The binder covered a patch of helices and loops on a sulfotransferase domain-containing protein from Roseobacteraceae, a surface where nonpolar side chains lay among charged ones. All structures and binding outcomes described here were computed, not measured.

Target sequence: MILADSIGFAATHTISEILSGIPNAEVRHGTRNFAKGGAVGEEDTPVDQFVAEMKQSAASGKRVYAVHCLYSAPQGREVCLANGVKHRIIVREPVRHVRSCFAWWVKKTLGGDQVGYRKMVTLDEHLLSKLPIPRNFPNAAYAAALSHVMQFNIEALEAGCEILQMERLVSEEDYFRESFDVPDDVTLSHFSGAEVHRASHKDKLEGLGVGEANEDALRQVVRWTVAGKTTSFAEMSARLGYS

The starting design was a 74-residue minibinder with three helices and an aspartate-rich tail: DEEEKLRELIRKFGDEIYNAKSKEEFKKFVREFIKELEELFPGGDDSVVNFYLNWAKAALKFLKGDDDDDDDDD

Each trial mutated the template, meaning the best binder so far, and was compared with it.

Trial 1 combined Ile17Gln, Phe26Tyr, Ala59Asp and Asp73Asn. Ile17 in helix 1, Phe26 in helix 2 and Ala59 in helix 3 had touched the target's Tyr117, Gly112 and Leu110, respectively, while Asp73 in the tail had hydrogen-bonded to the backbone of target Phe9. The modelled interaction got much weaker, and the template stayed. The variant could not be placed reliably, so no contacts explained the loss, though polar groups may have been costly at nonpolar sites.

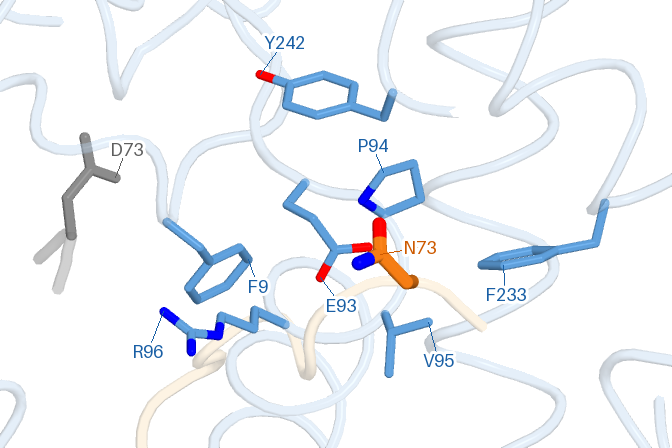
Asp73Asn is overlaid on the earlier pose, with the old side chain gray, the new one orange and target residues, including Phe9 and Arg96, blue. Here and below, any dashes link polar atoms that lie close in one sampled model; the description keeps to bonds found in a majority of the models.

Trial 2 made Phe13Met, Gly14Phe, Lys61Trp and Asp72Gln. In helix 1, Phe13 had rested against target Tyr117, and Gly14 had grazed target Tyr117 and Arg118. Lys61 and Asp72 had met the target's Leu208 and His13, respectively. A large predicted loss ruled the set out. No dependable complex emerged; crowding from a ring in place of glycine was one possible cause.

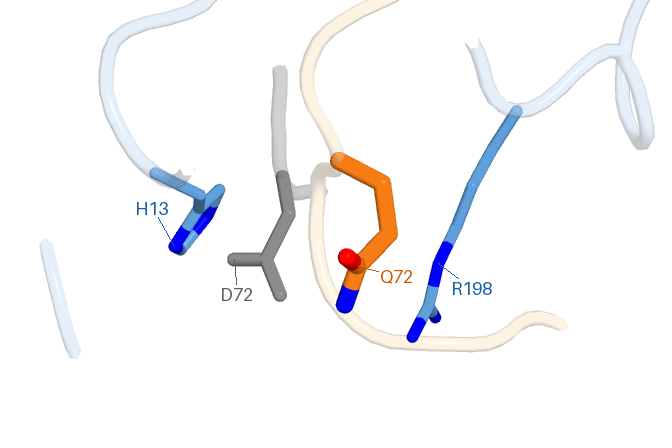
Asp72Gln is shown with target His13 and Arg198.

Trial 3 tested Ala59Lys alone, replacing the methyl group that had sat against target Leu110. It was predicted to weaken binding greatly and was dropped. Although there was no trustworthy arrangement to inspect, the result suggested that a long, charged side chain fitted poorly beside that leucine. It also made Ala59Asp a plausible contributor in trial 1.

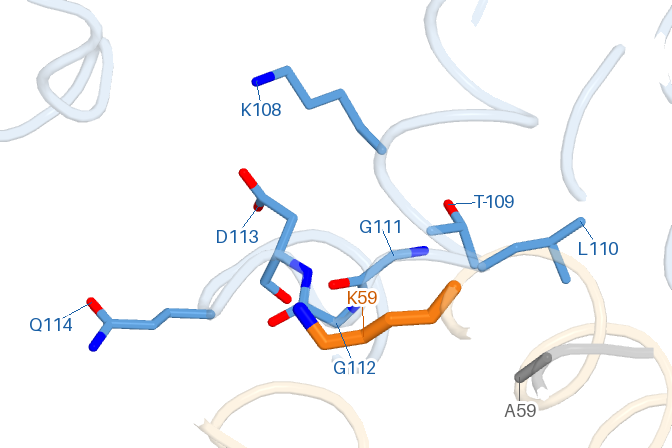
Ala59Lys is overlaid on the earlier pose beside target residues Lys108 through Gln114.

Trial 4 introduced Phe13Leu, removing a helix 1 ring that had leaned on target Tyr117. The modelled interaction became much stronger, and this design became the template. Leu13 still touched Tyr117, while the binder's Tyr52 traded that partner for target Met120 and its Trp55 gained a hydrogen bond to the backbone of target Thr109. The smaller, still nonpolar side chain probably let neighbouring residues settle differently, so that a change in helix 1 was felt in helix 3.

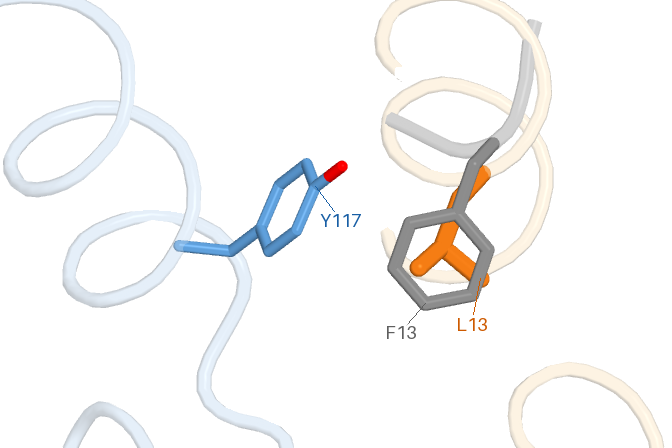
Phe13Leu is shown beside target Tyr117.

Trial 5 brought together Tyr52Pro, Ala59Val and Asp73Glu. Tyr52 had covered target Met120 and Val121, Ala59 had touched target Leu110, and Asp73 had brushed target His68. The set was expected to reduce affinity sharply and was not kept. Val59 still reached Leu110, but Pro52 and Glu73 held no lasting contact, and the binder's Val48 and Phe51 let go of target Arg135. Proline was the likeliest culprit, since it removed a broad side chain and lacks the backbone NH that normally hydrogen-bonds within a helix.

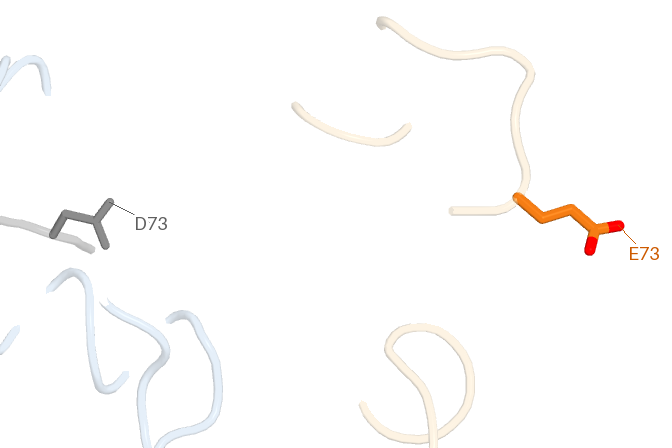
Asp73Glu is shown with the old binder overlaid on the new pose and no target residue near enough to draw.

Trial 6 made Tyr18His, Val48Trp and Leu63Tyr, at positions that had contacted the target's Gln114, Arg135 and Gly111, respectively. Predicted binding weakened greatly, leaving the template unchanged. The variant's placement was too uncertain to reveal why, although the larger rings on helix 3 may not have fitted.

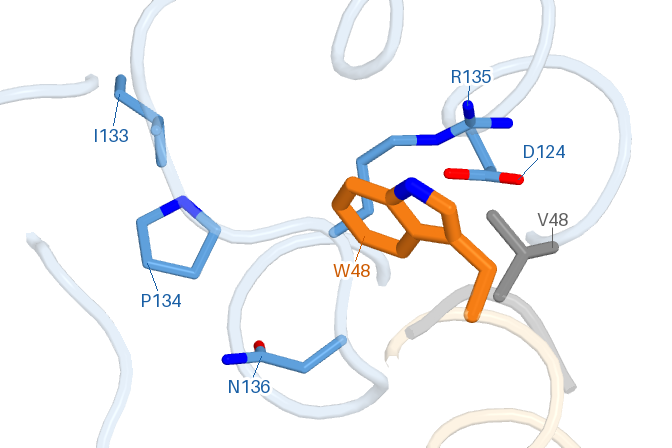
Val48Trp is overlaid on the earlier pose near target Asp124, Pro134, Arg135 and Asn136.

Trial 7 combined Tyr18Glu, Ser47Glu and Trp55Phe. Tyr18 had touched target Gln114, and Ser47 had skimmed target Arg135. Trp55 had sat among the target's Thr109, Tyr117, Met120 and Phe137, hydrogen-bonding to the Thr109 backbone. The result was a predicted gain, and all three mutations entered the template. Glu18 stayed against Gln114, and Glu47 hydrogen-bonded to the Arg135 backbone. Phe55 gave up tryptophan's hydrogen bond but kept its neighbours and added target Leu110. Nonpolar fit may have mattered more there than the bond, though no single mutation could be credited.

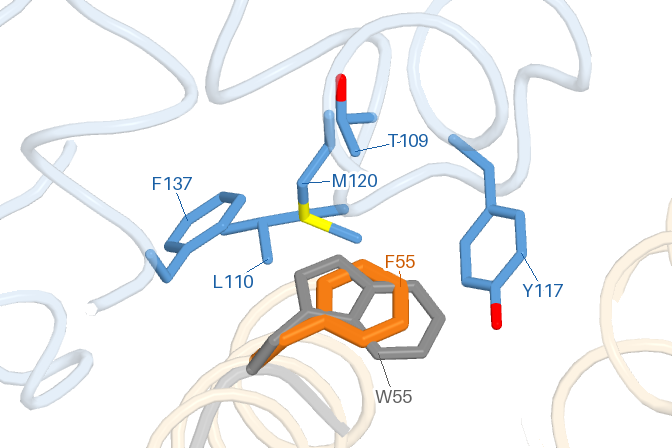
Trp55Phe is shown among target Thr109, Leu110, Tyr117, Met120 and Phe137.

Trial 8 tested Phe26Pro, Phe51His and Asp72Glu. Phe26 had lain along target Leu110, Gly111 and Gly112, and the Asp72 backbone had hydrogen-bonded to target Trp104. Phe51, in helix 3, had nestled among the target's Met120, Asp124, Arg135, Asn136, Phe137 and Ala140. These mutations were predicted to weaken binding severely and were discarded. No credible complex was obtained, but proline could have distorted helix 2, and histidine offered a smaller, more polar ring to a site that phenylalanine had filled.

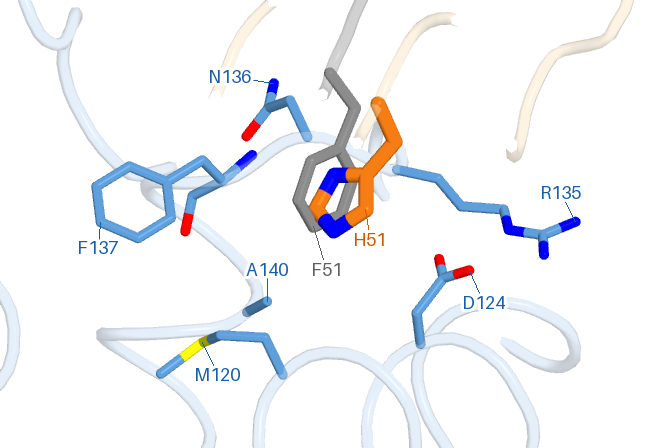
Phe51His is shown with target Met120, Asp124, Arg135, Asn136, Phe137 and Ala140.

Trial 9 made Ile10Val, Glu18Asp, Phe51Asn and Phe55Tyr. Ile10 had touched target Val121 and Glu18 target Gln114, while both phenylalanines had pressed against target Met120 and Phe137. The modelled interaction was far weaker, so the template stood. The binder shifted, and Asn51 retained only target Asn136. Tyr55 hydrogen-bonded to target Thr109 and Asp18 formed a salt bridge with target Arg118, but these apparently could not offset the lost packing around position 51.

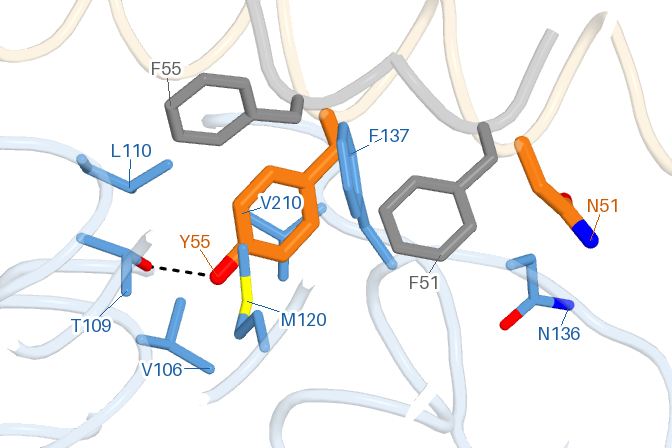
Phe55Tyr and Phe51Asn are shown with target residues including Thr109, Met120, Asn136 and Phe137.

Trial 10 introduced Phe26Tyr, Asn54Gln, Ala58Leu and Phe62Tyr. Phe26, Ala58 and Phe62 had all bordered target Leu110, and Asn54 had hydrogen-bonded to the backbone of target Gly209. The combination was expected to enhance affinity and became the template. Tyr26 added a hydrogen bond to the Leu110 backbone, Gln54 bonded to the backbone of target Phe137, and Leu58 spanned target Leu110, Phe137 and Val210. Tyr62 kept the old ring's contacts, while the binder's Lys61 gained bonds to the backbone of target Gly207 and Leu208. Fuller packing and hydrogen bonding probably both helped. The result also suggested that Phe26Tyr had not been the main problem in trial 1.

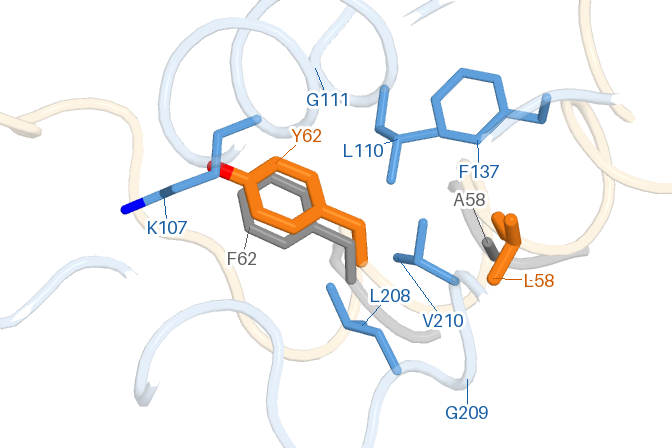
Phe62Tyr and Ala58Leu are shown with target residues including Lys107, Leu110, Phe137, Leu208 and Val210.

Trial 11 tested Ile10Phe. Ile10 had touched target Val121 and hydrogen-bonded through its own backbone to target Tyr117. Predicted binding was essentially unchanged, and the template kept isoleucine. Phe10 preserved both interactions; elsewhere, the binder's Arg7 paired with target Glu125 and its Tyr52 lost touch with Tyr117. Either large nonpolar side chain seemed to serve here.

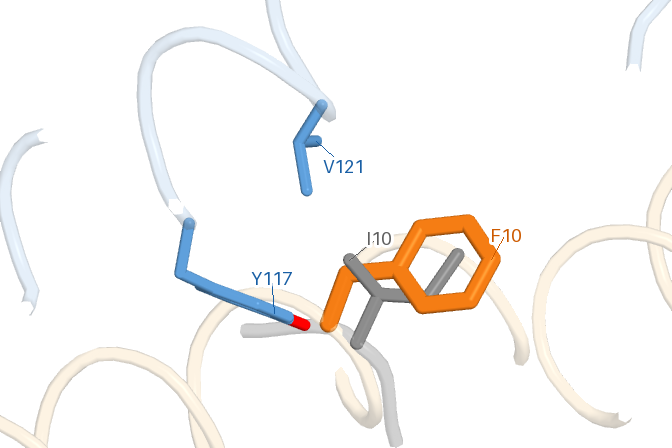
Ile10Phe is shown beside target Tyr117 and Val121.

Trial 12 made Gly14Asp, where the glycine backbone had hydrogen-bonded to target Arg118. Expected affinity stayed about level, and the mutation was not carried forward. Asp14 formed a salt bridge with Arg118 and a hydrogen bond with target Gln114, but the binder's Asp15 lost its own bridge to Arg118. One carboxylate had apparently just taken over from its neighbour.

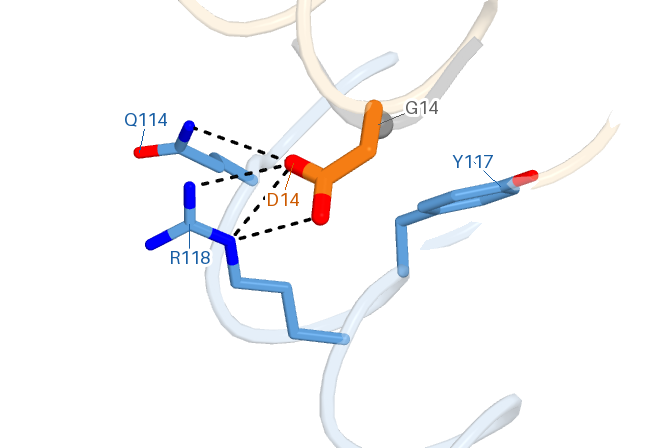
Gly14Asp is shown with target Gln114, Tyr117 and Arg118.

Trial 13 combined Glu47Asp, Gln54Tyr, Leu58Tyr and Asp69Glu. Glu47 and Gln54 had bonded to the target backbone at Arg135 and Phe137, Leu58 had contacted target Leu110, Phe137 and Val210, and Asp69 had lacked a regular partner. A large predicted loss followed, and the template was retained. Both hydrogen bonds vanished. Tyr58 kept Val210 and bonded to the backbone of target Gly209, but left Leu110 and Phe137. Aspartate was plausibly too short, and the tyrosines too bulky, to reproduce the earlier fit.

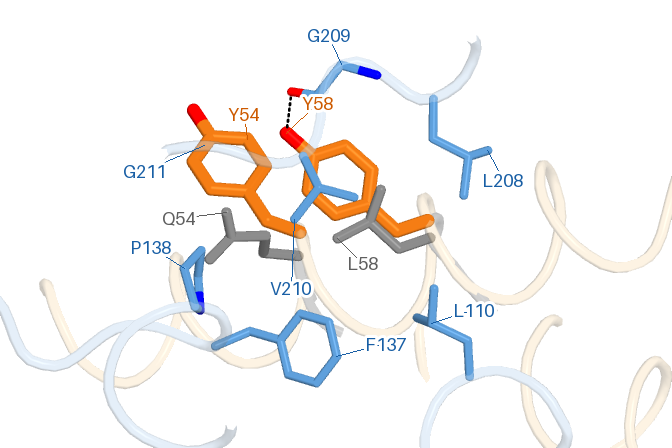
Leu58Tyr and Gln54Tyr are shown with target residues including Leu110, Phe137, Gly209 and Val210.

Trial 14 tested Leu13Met, Lys61Ala, Asp72Ala and Asp73Phe. Leu13 had touched target Tyr117, and Lys61 had bonded to target Gly207 and Leu208. In the tail, Asp72 had hydrogen-bonded to target His68, and Asp73 to target Thr12, His13 and His29. The modelled interaction was about as strong as before, and the template stayed. Met13 kept the Tyr117 contact, but all those hydrogen bonds disappeared. They may have been worth little, as is common for exposed bonds that compete with water.

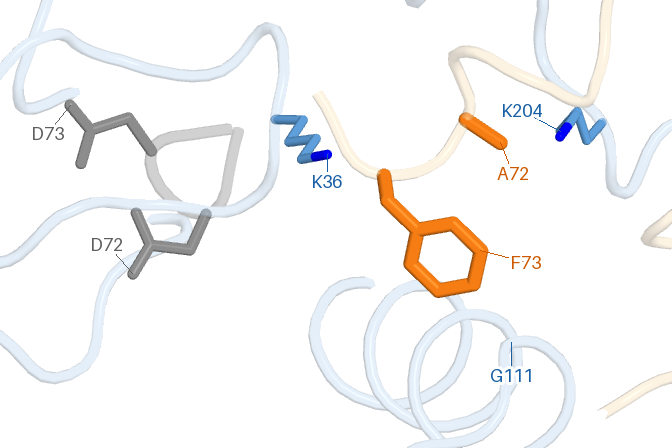
Asp73Phe and Asp72Ala are shown with target Lys36, Gly111 and Lys204, with the old binder overlaid on the new pose.

Trial 15 made Ile17Val, Tyr62Asp and Asp72Gln. Ile17 had touched target Gly112, Gln114 and Tyr117; Tyr62 had lain against target Lys107, Leu110, Gly111 and Leu208; and Asp72 had bonded to target His68. The set was expected to reduce affinity greatly and was rejected. Val17 no longer reached Tyr117, Asp62 only grazed Leu208, and Gln72 made glancing contacts. Because Asp72 had been replaced without evident cost in trial 14, lost packing at positions 62 and 17 was the likelier cause.

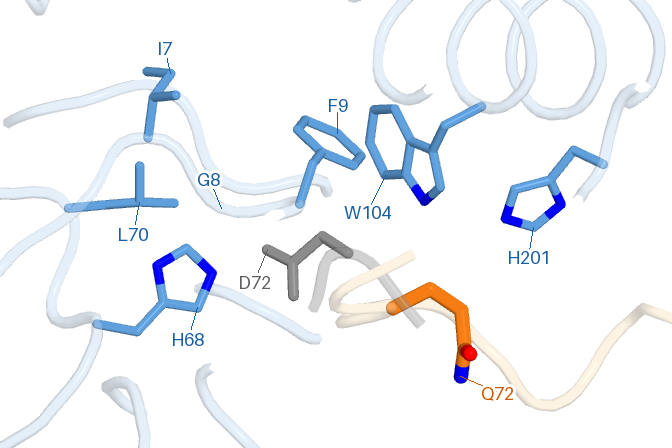
Asp72Gln is shown with target residues including Phe9, His68, Trp104 and His201.

The best design overall came from trial 10 and was predicted to bind far more strongly than the start. It carried Phe13Leu, Tyr18Glu, Phe26Tyr, Ser47Glu, Asn54Gln, Trp55Phe, Ala58Leu and Phe62Tyr.

Final sequence: DEEEKLRELIRKLGDEIENAKSKEEYKKFVREFIKELEELFPGGDDEVVNFYLQFAKLALKYLKGDDDDDDDDD

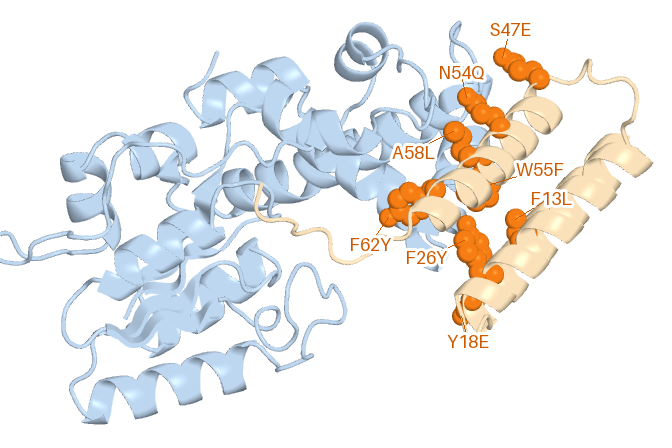
The whole final complex is shown with the target pale blue, the binder pale orange and side chains that differ from the start as orange spheres.

The predictions favored a binder that laid a nonpolar face across the target's Leu110, Tyr117, Met120, Val121 and Phe137. Helix 3 carried most of that interface, with aromatic rings at 51, 52, 55 and 62, leucine at 58 and a small alanine at 59. Helix 1 contributed isoleucine or phenylalanine at 10, isoleucine at 17, and leucine or perhaps methionine at 13, where Phe13Leu gave the only predicted gain traceable to one mutation. Around this core, the favored design used Tyr26, Glu47 and Gln54 to hydrogen-bond to the target's backbone.

The predictions argued against lysine at binder position 59 and, from combined mutations only, against prolines within the helices, small or polar replacements for the rings at 51 and 62, and tyrosines at 54 and 58. Extra charge near target Arg118 and hydrogen bonds from the acidic tail seemed to add little predicted affinity compared with keeping the nonpolar face intact.